Nanobody design against a Nonomuraea subtilisin inhibitor domain protein

The target was a subtilisin inhibitor domain-containing protein from Nonomuraea. Its site combined a helical patch of alanine, serine, methionine and arginine with neighbouring loops and strands. All structures and binding outcomes described here were computed, and none came from an assay.

Target sequence: MRTVDAQPTSTSTPTPTPTPSLAGPGTVCGEAEAANGSPAAVAVARGRADCAEALRVLRTYYRPKTAKQGSAGVATVAGWECASNSAAESMRTGRLTSCRKDGVTIVADVIP

Starting nanobody (VHH): EVQLVESGGGLVQPGGSLRLSCAASGRTSRVKVVGWFRQAPGKGRELVASIDVGSGDTYYPDSVEGRFTISRDNAKRMVYLQMNSLRAEDTAVYYCAAIKMISKYDQAMYWGQGTQVTVSS

Backbone model:
Amino acid sequence: MRTVDAQPTSTSTPTPTPTPSLAGPGTVCGEAEAANGSPAAVAVARGRADCAEALRVLRTYYRPKTAKQGSAGVATVAGWECASNSAAESMRTGRLTSCRKDGVTIVADVIP
Amino acid sequence: EVQLVESGGGLVQPGGSLRLSCAASGRTSRVKVVGWFRQAPGKGRELVASIDVGSGDTYYPDSVEGRFTISRDNAKRMVYLQMNSLRAEDTAVYYCAAIKMISKYDQAMYWGQGTQVTVSS
């Protein structure tokens, strides 16, 4: 007898839309166009981040109209605090730009 | 815009020396830093030397410190890598790279085609 199994299916409560998976450190999310269309690899360096968001943040950071301040080009983009390395630091590390939010770090790195 | 051409690679015995040259041409004003990278088969590309072309400040990782020397001749738009006391693990393709400031905040990186260095008995 399995009449107890006629209980409402999961359709009686809306199935929540799955949350996008967050990417962990080392994940390359895609590319952004840095200066003059030069490509940079967008990646997660610390914590976990949504790759679509990481791409949007770094792509927005590199738009000419995004206001930047100081020698490190500091800007807030969608709640992320972004800054760029000096040329010497970029050469040594391969890293052009880092953005941080809530302990998470996403980056734009040179592509050889 | 910026073109980099390496030369000076070749075959050398362990303990030997080799000097690489990097000739820069094109729109080289605002080039700030030049570096030498190497890439061995199956490995990532690693920096082995860099120089700030204005100040002359240099950087070397521990793996080559004391054996490699980067230098510049700004008038000739040349950067050199003197490699001494070469070892088998120095075998790689060596690339010249430059970072140019395109604007106040924006950097562009340029690469040469590479030159092979082989250290073998």
């Amino acid at each position: 007898m399995r009449t107890v199994d006629a209980q409402p299916t999961s359709t009686s409560t809306p199935t929540p839309t799955p949350t996008p998976s967050l990417a962990g450190p080392g994940t390359v999310c895609g590319e952004a166009e840095a200066a003059n269309g030069s490509p940079a690899a967008v990646a997660v360096a610390r914590g976990r981040a949504d790759c679509a968001e990481a791409l949007r943040v770094l792509r927005t950071y590199y738009r000419p109209k995004t206001a930047k301040q100081g020698s490190a080009g500091v800007a807030t983009v969608a709640g992320w605090e972004c800054a760029s390395n000096s040329a010497a630091e970029s050469m040594r590390t391969g890293r052009l730009t880092s953005c941080r939010k809530d302990g998470v770090t996403i980056v734009a790195d040179v592509i050889p | 815009e910026v073109q980099l051409v390496e030369s000076g690679g070749g075959l050398v015995q362990p303990g030997g020396s080799l000097r690489l040259s990097c000739a820069a041409s094109g729109r080289t004003s605002r080039v700030k830093v030049v570096g030498w990278f190497r890439q061995a088969p199956g490995k990532g590309r690693e920096l082995v030397a860099s120089i700030d072309v204005g100040s002359g400040d240099t950087y070397y990782p521990d793996s080559v410190e004391g054996r490699f020397t980067i230098s510049r001749d700004n008038a000739k738009r040349m950067v050199y890598l003197q490699m001494n006391s070469l070892r088998a693990e120095d075998t790689a393709v060596y690339y010249c790279a430059a970072i140019k400031m395109i604007s106040k905040y924006d950097q562009a990186m340029y690469w040469g085609q590479g030159t092979q260095v082989t250290v073998s008995s």

Numbering runs sequentially along each chain and follows no antibody scheme. In the starting model, binder Val33 and Ile99 lay against target Ala87 and Met91 on the helix, and binder Tyr59 met target Arg92. In CDR3, Tyr105 rested on the target loop from Lys68 to Gly73, and Asp106 touched target Ala35. All mutations were made in the binder, each time on the best design so far, called the incumbent.

Trial 1. The Tyr59Val/Ile99Glu variant was compared with the starting design, and its predicted binding was far worse. Binder Tyr59 had touched target Arg92, and Ile99 had covered target Ala87, Ser90 and Met91, but the variant could not be placed reliably. Burying a carboxylate against this largely nonpolar patch was a plausible cost.

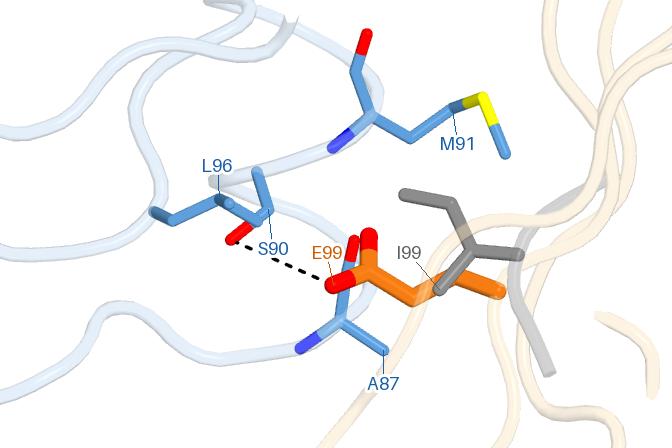
Ile99Glu near target Ala87, Ser90 and Met91, with the old side chain gray, the new one orange and target residues blue. Only one of the repeated predictions is pictured each time, with dashes for its possible hydrogen bonds; the text follows the consensus of the predictions, so the two can differ.

Trial 2. The change was Val33Tyr/Tyr105Gln, and the modelled hold on the target became far looser. Binder Tyr33 kept the valine's helix contacts. Gln105 retained the hydrogen bond to the backbone of target Gly70 but lost the ring's packing against target Lys68, Gly70 and Gly73, which may have contributed.

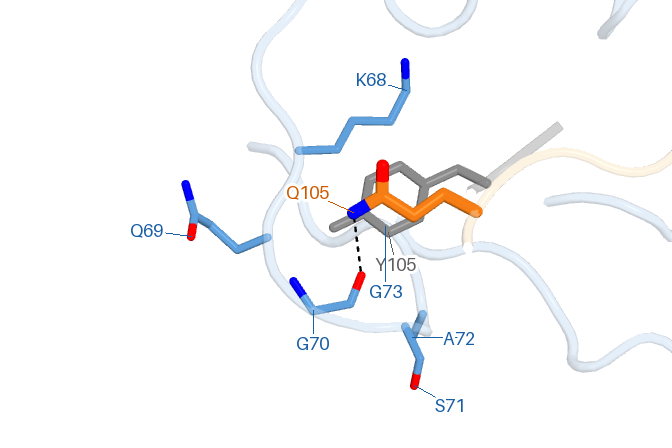
Tyr105Gln beside the target loop from Lys68 to Gly73.

Trial 3. According to the structural model, Ile102Thr/Asp106Trp/Gln107Asn decreased binding. Binder Trp106 reached target Tyr62 and Lys68, but Thr102 gave up most contact with target Ala35 and Asn36, and the shorter Asn107 lost target Leu96. Binder Tyr105 also lost its hydrogen bond. These losses apparently outweighed the gains.

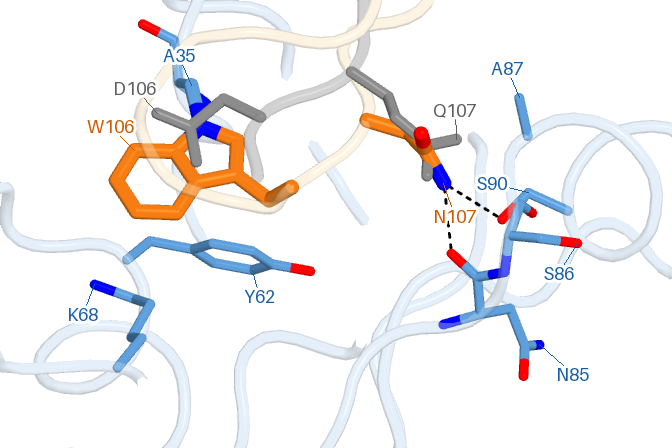
Gln107Asn and Asp106Trp with target Tyr62, Lys68, Asn85 and Ser90.

Trial 4. With Asp106Ile/Gln107Met, the modelled complex seemed about as tightly bound. Binder residue 106 moved from target Ala35 to Ala34 and Tyr62. Met107 gave up hydrogen bonds to target Asn85 and Ser90 while lying against Ser86, Ala87 and Leu96, so new packing may have balanced the lost bonds. The incumbent stayed.

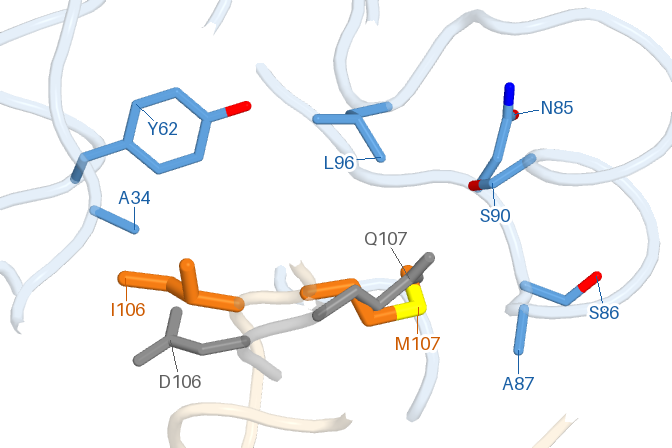
Gln107Met and Asp106Ile with target Ala34, Tyr62, Ala87 and Leu96.

Trial 5. Tyr105Glu/Asp106Ile, when placed in the incumbent, shifted predicted binding unfavorably. Binder Glu105 still touched target Lys68 and Gly73 but lost Gly70 and formed no salt bridge, while Ile106 added contact with target Lys68. Since Ile106 had been tolerated in trial 4, the glutamate was the likelier cause.

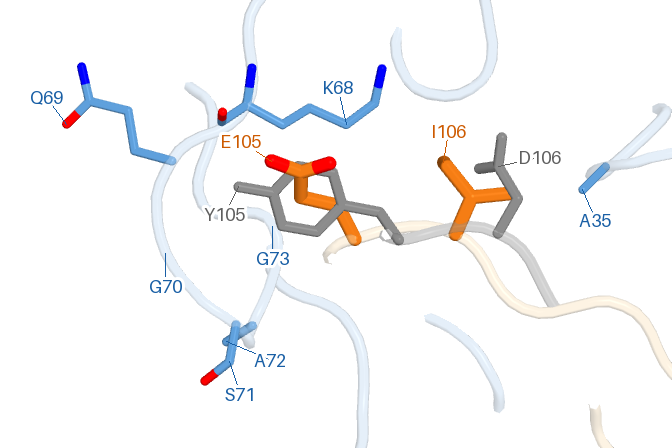
Tyr105Glu and Asp106Ile with target Ala35, Lys68, Gly70 and Gly73.

Trial 6. Variant Val33Ile/Val34Met gave rough parity in predicted affinity and was not kept. In CDR1, Ile33 met target Ala87, Ala88 and Met91 just as valine had, and residue 34 only grazed target Met91 in either form. The extra bulk found no new partner.

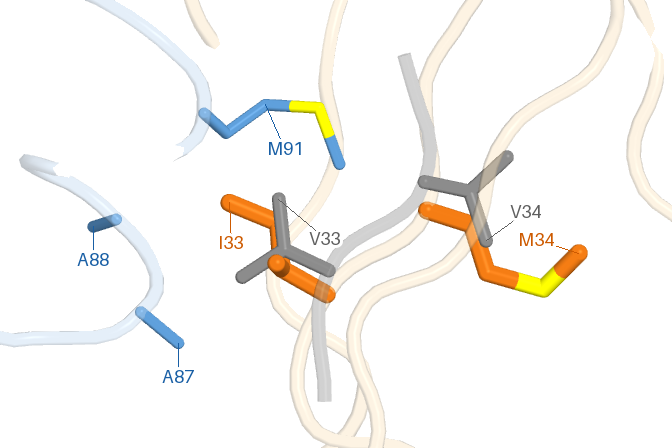
Val33Ile and Val34Met with target Ala87, Ala88 and Met91.

Trial 7. The Tyr59Glu/Ile99His/Met109Phe variant was set against the incumbent, and its computed binding was far worse. Binder Glu59 formed a salt bridge with target Arg92, and Phe109 added target Ser90 and Leu96. However, His99 lost target Ser90 and Met91, and binder Val33 and Gln107 each shed a helix contact, suggesting a poorer fit around the helix.

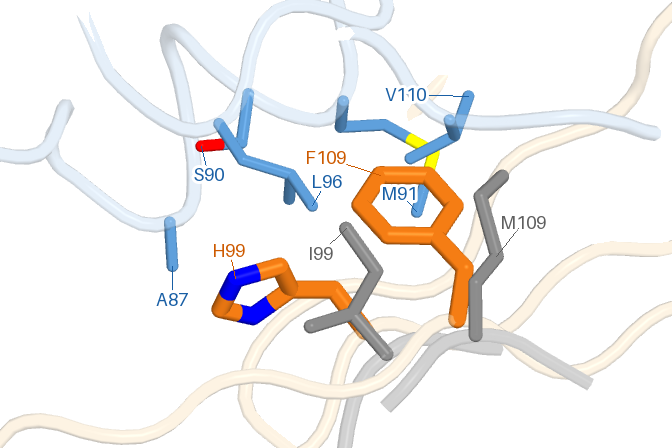
Met109Phe and Ile99His with target Ala87, Ser90, Met91, Leu96 and Val110.

Trial 8. The change was Ile99Tyr/Tyr105Asn, and the predicted hold became much looser. No dependable arrangement of the complex emerged. Tyrosine may have been too bulky where isoleucine had fitted against the target helix, and the ring that lay on the Lys68 loop of the target was removed at the same time.

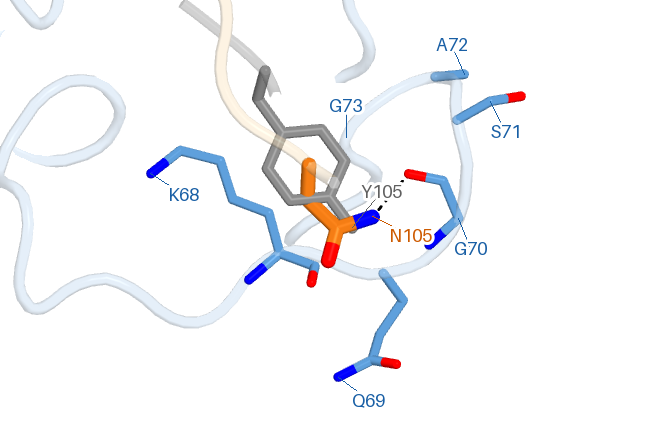
Tyr105Asn with target Lys68, Gly70 and Gly73.

Trial 9. According to the model, Gly35Asp/Tyr105Gly greatly decreased binding. The binder's position became uncertain. Its Gly35 had sat at the edge of target Met91, so aspartate may have pushed a charge against that nonpolar side chain, while Gly105 offered no side chain to the target loop.

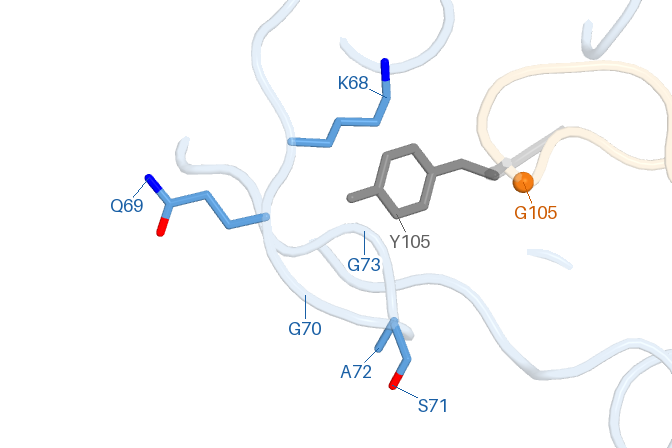
Tyr105Gly, laid onto the earlier design's pose, with target Lys68 to Gly73.

Trial 10. With Val33Ala/Val34Met, the computed complex seemed about as tightly bound, and the incumbent stayed. Binder Ala33 kept target Ala87 and Met91 but lost Ala88, which binder Asp52 picked up. Binder Met34 remained marginal. Together with trial 6, this suggested some freedom of size at position 33.

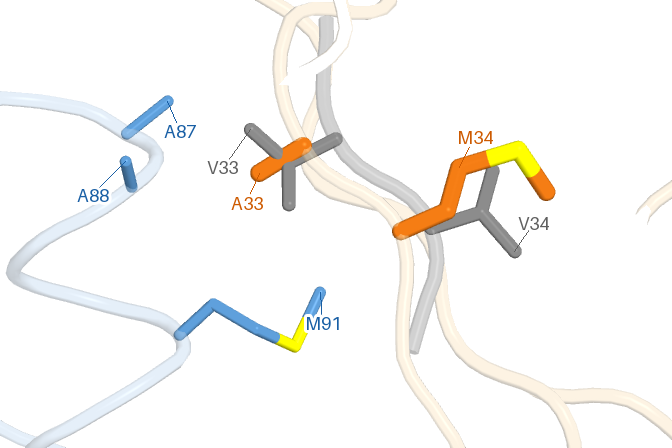
Val33Ala and Val34Met with target Ala87, Ala88 and Met91.

Trial 11. Ser50Trp/Tyr59Asp/Tyr105Asp, placed in the incumbent, left predicted binding about where it was and was not kept. Binder Asp59 lost target Arg92, and Asp105 retained only target Lys68. In return, Trp50 covered target Ala88 and Met91, where serine had hardly reached, and binder Asp106 gained a salt bridge to target Lys68. The gains may have offset the losses.

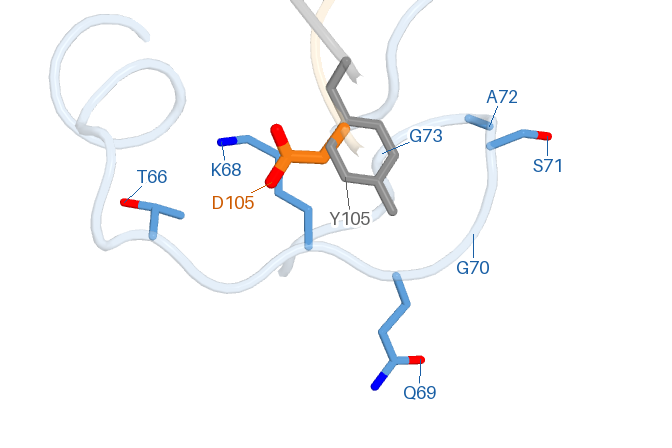
Tyr105Asp with target Thr66, Lys68, Gly70 and Gly73.

Trial 12. Variant Ser50Ala/Tyr59Leu/Ile99Trp gave a large loss of predicted affinity. The model settled on no trustworthy complex, so new contacts could not be read. Crowding by binder Trp99 at target Ala87, Ser90 and Met91 would fit the earlier results at that position.

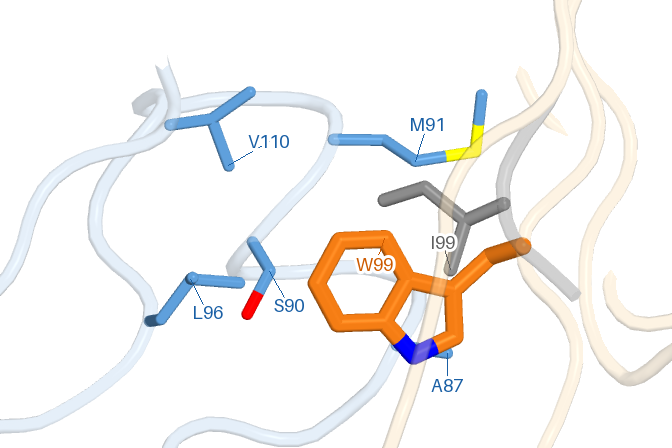
Ile99Trp with target Ala87, Ser90, Met91 and Val110.

Trial 13. The Ser50Ala/Tyr59Ser variant was weighed against the incumbent, and its predicted binding was worse. Binder residue 50 still only brushed target Met91, while Ser59 made no lasting contact in place of tyrosine's with target Arg92. Unlike in trial 11, no new contact appeared that might compensate.

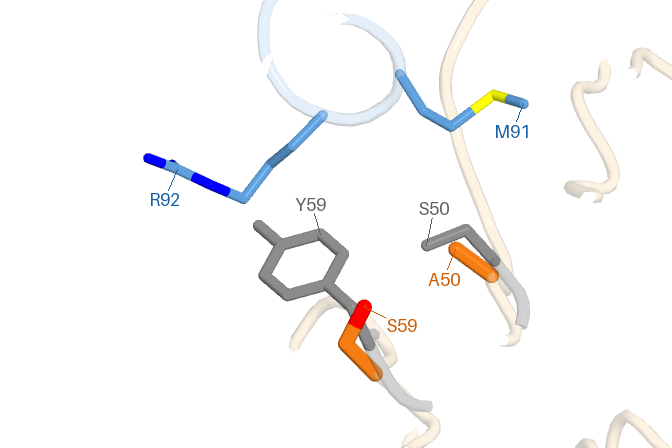
Tyr59Ser and Ser50Ala with target Met91 and Arg92.

Trial 14. The change was Val34Ala/Ser50Tyr/Asp106Tyr, and the predicted hold became tighter, making this the new incumbent. Binder Asp106 had touched only target Ala35. Tyr106 added packing against target Tyr61, Tyr62 and Lys68, with hydrogen bonds to Lys68 and the backbone of Tyr61, Tyr62 and Arg63. Binder Tyr50 spread over target Ala88, Met91 and Arg92, while binder Ala34 stayed peripheral. Both tyrosines plausibly helped by covering unused surface, though neither was tested alone.

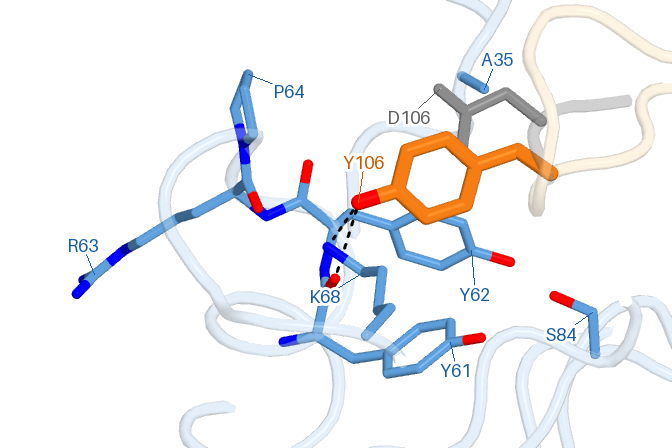
Asp106Tyr with target Ala35, Tyr61, Tyr62, Arg63 and Lys68.

Trial 15. According to the model, Ile99Trp/Tyr105Trp sharply decreased binding. In the incumbent, Ile99 still sat on the target helix, while Tyr105 lay against target Lys68 and Gly73 and made a backbone hydrogen bond to target Ser84. The variant had no reliable placement, echoing trial 12, which also carried Trp99.

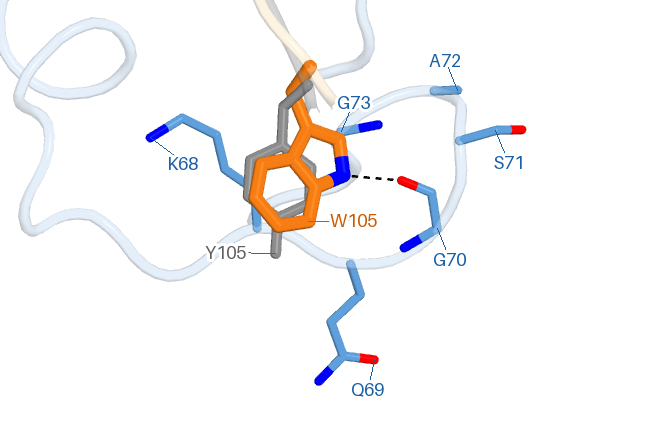
Tyr105Trp beside target Lys68 to Gly73.

Trial 16. With Tyr50Arg/Ile99Phe/Tyr105Ser, the modelled complex seemed far more loosely bound. Three packing side chains changed together, and the geometry was left unresolved. Binder Arg50 may have repelled target Arg92, and Phe99 may have crowded the target helix.

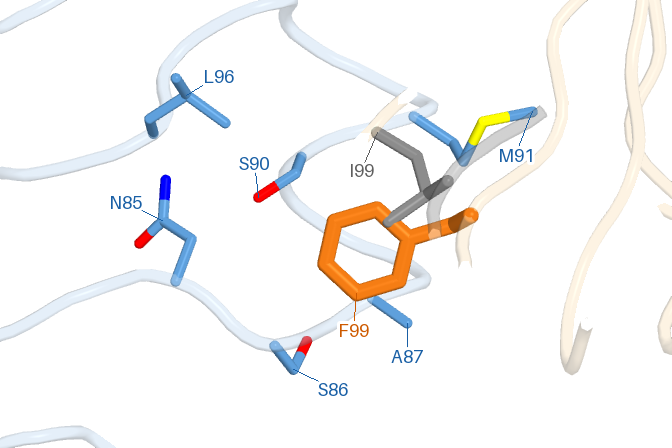
Ile99Phe with target Ala87, Ser90, Met91 and Leu96.

Trial 17. Tyr105Thr/Ala108Tyr, placed in the incumbent, shifted predicted binding very unfavorably. Binder Thr105 kept target Lys68 and Gly73 but lost the backbone bond to Ser84, while Tyr108 kept target Asn36 and added Ser38. These modest differences did not explain so large a drop.

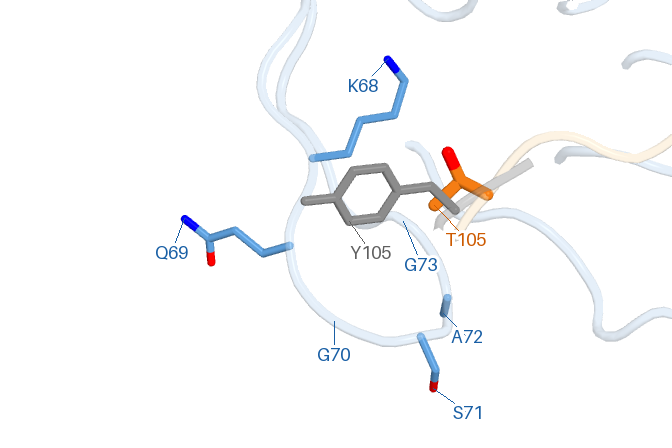
Tyr105Thr with target Lys68, Gly70 and Gly73.

Trial 18. Variant Val33Ala/Tyr106Gly gave a large loss of predicted affinity. No convincing complex was found. Binder Ala33 had been tolerated in trial 10, so the likelier cause was removal of the Tyr106 side chain and its contacts around target Tyr61, Tyr62 and Lys68.

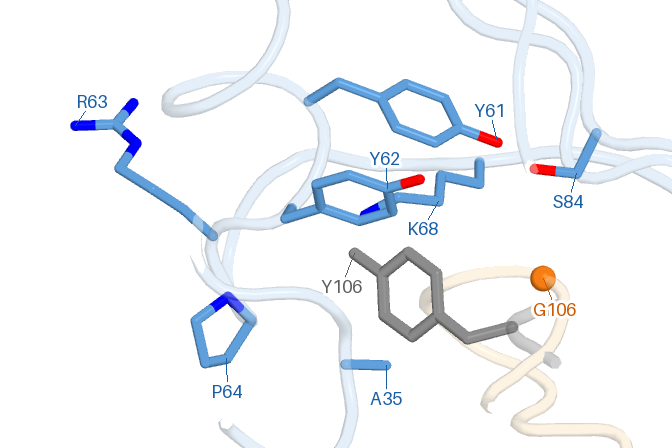
Tyr106Gly with target Ala35, Tyr61, Tyr62 and Lys68.

Trial 19. The Val33Gln/Gln107Met variant was compared with the incumbent, and its predicted binding was better, so it was kept. Binder Gln33 held target Ala87 and exchanged Met91 for Ala88. Met107 touched only target Ala87, giving up Ser86 and the hydrogen bonds to Asn85 and Ser90, and binder Ala97 lost target Met91. The contacts did not explain the gain, although methionine may be less costly to bury than glutamine.

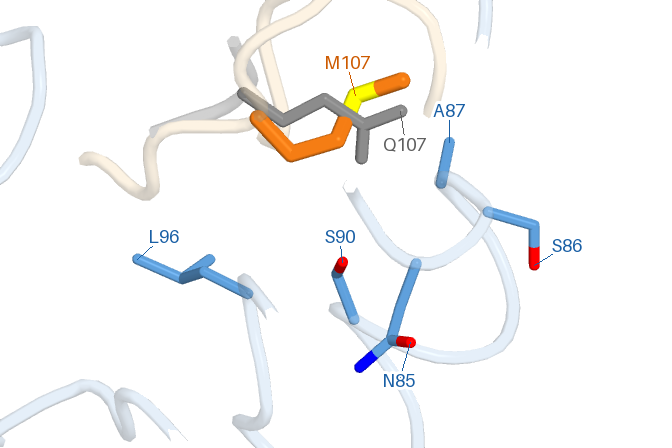
Gln107Met with target Asn85, Ser86, Ala87 and Ser90.

The best design came from trial 19 and carried Val33Gln/Val34Ala/Ser50Tyr/Asp106Tyr/Gln107Met. Its predicted binding was far better than that of the starting design, and its interface was modelled with confidence.

Final sequence: EVQLVESGGGLVQPGGSLRLSCAASGRTSRVKQAGWFRQAPGKGRELVAYIDVGSGDTYYPDSVEGRFTISRDNAKRMVYLQMNSLRAEDTAVYYCAAIKMISKYYMAMYWGQGTQVTVSS

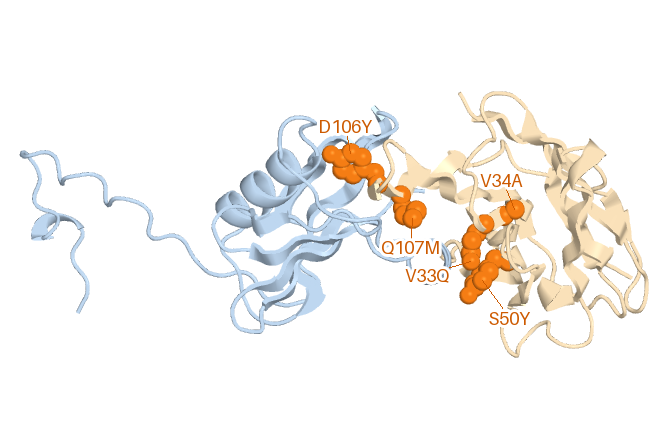
The whole final complex, with the target pale blue, the binder pale orange and side chains that differ from the start as orange spheres.

The predictions favored a binder that covered the target helix around Ala87 and Met91 with closely fitted, mostly nonpolar side chains. On the binder, that meant isoleucine at 99, supported by Phe37 and Met109, and a large aromatic residue at 50. They also favored tyrosine at 106, which combined packing and hydrogen bonding at target Tyr61, Tyr62 and Lys68, and tyrosine at 105 against the target's glycine-rich loop. Binder Ile102 and Ala108 met target Asn36, while framework Arg45 and Trp111 met target Pro112. Binder positions 33, 34 and 107 were more permissive, with Gln33 and Met107 favored as a pair.

The predictions disfavored every variant with a charged or aromatic residue at binder position 99, as well as those with aspartate at 35, glycine at 106 or tyrosine at 108. Replacing binder Tyr59 or Tyr105 was tolerated only once, alongside Trp50. Because every trial combined mutations, these preferences for single positions remained inferences.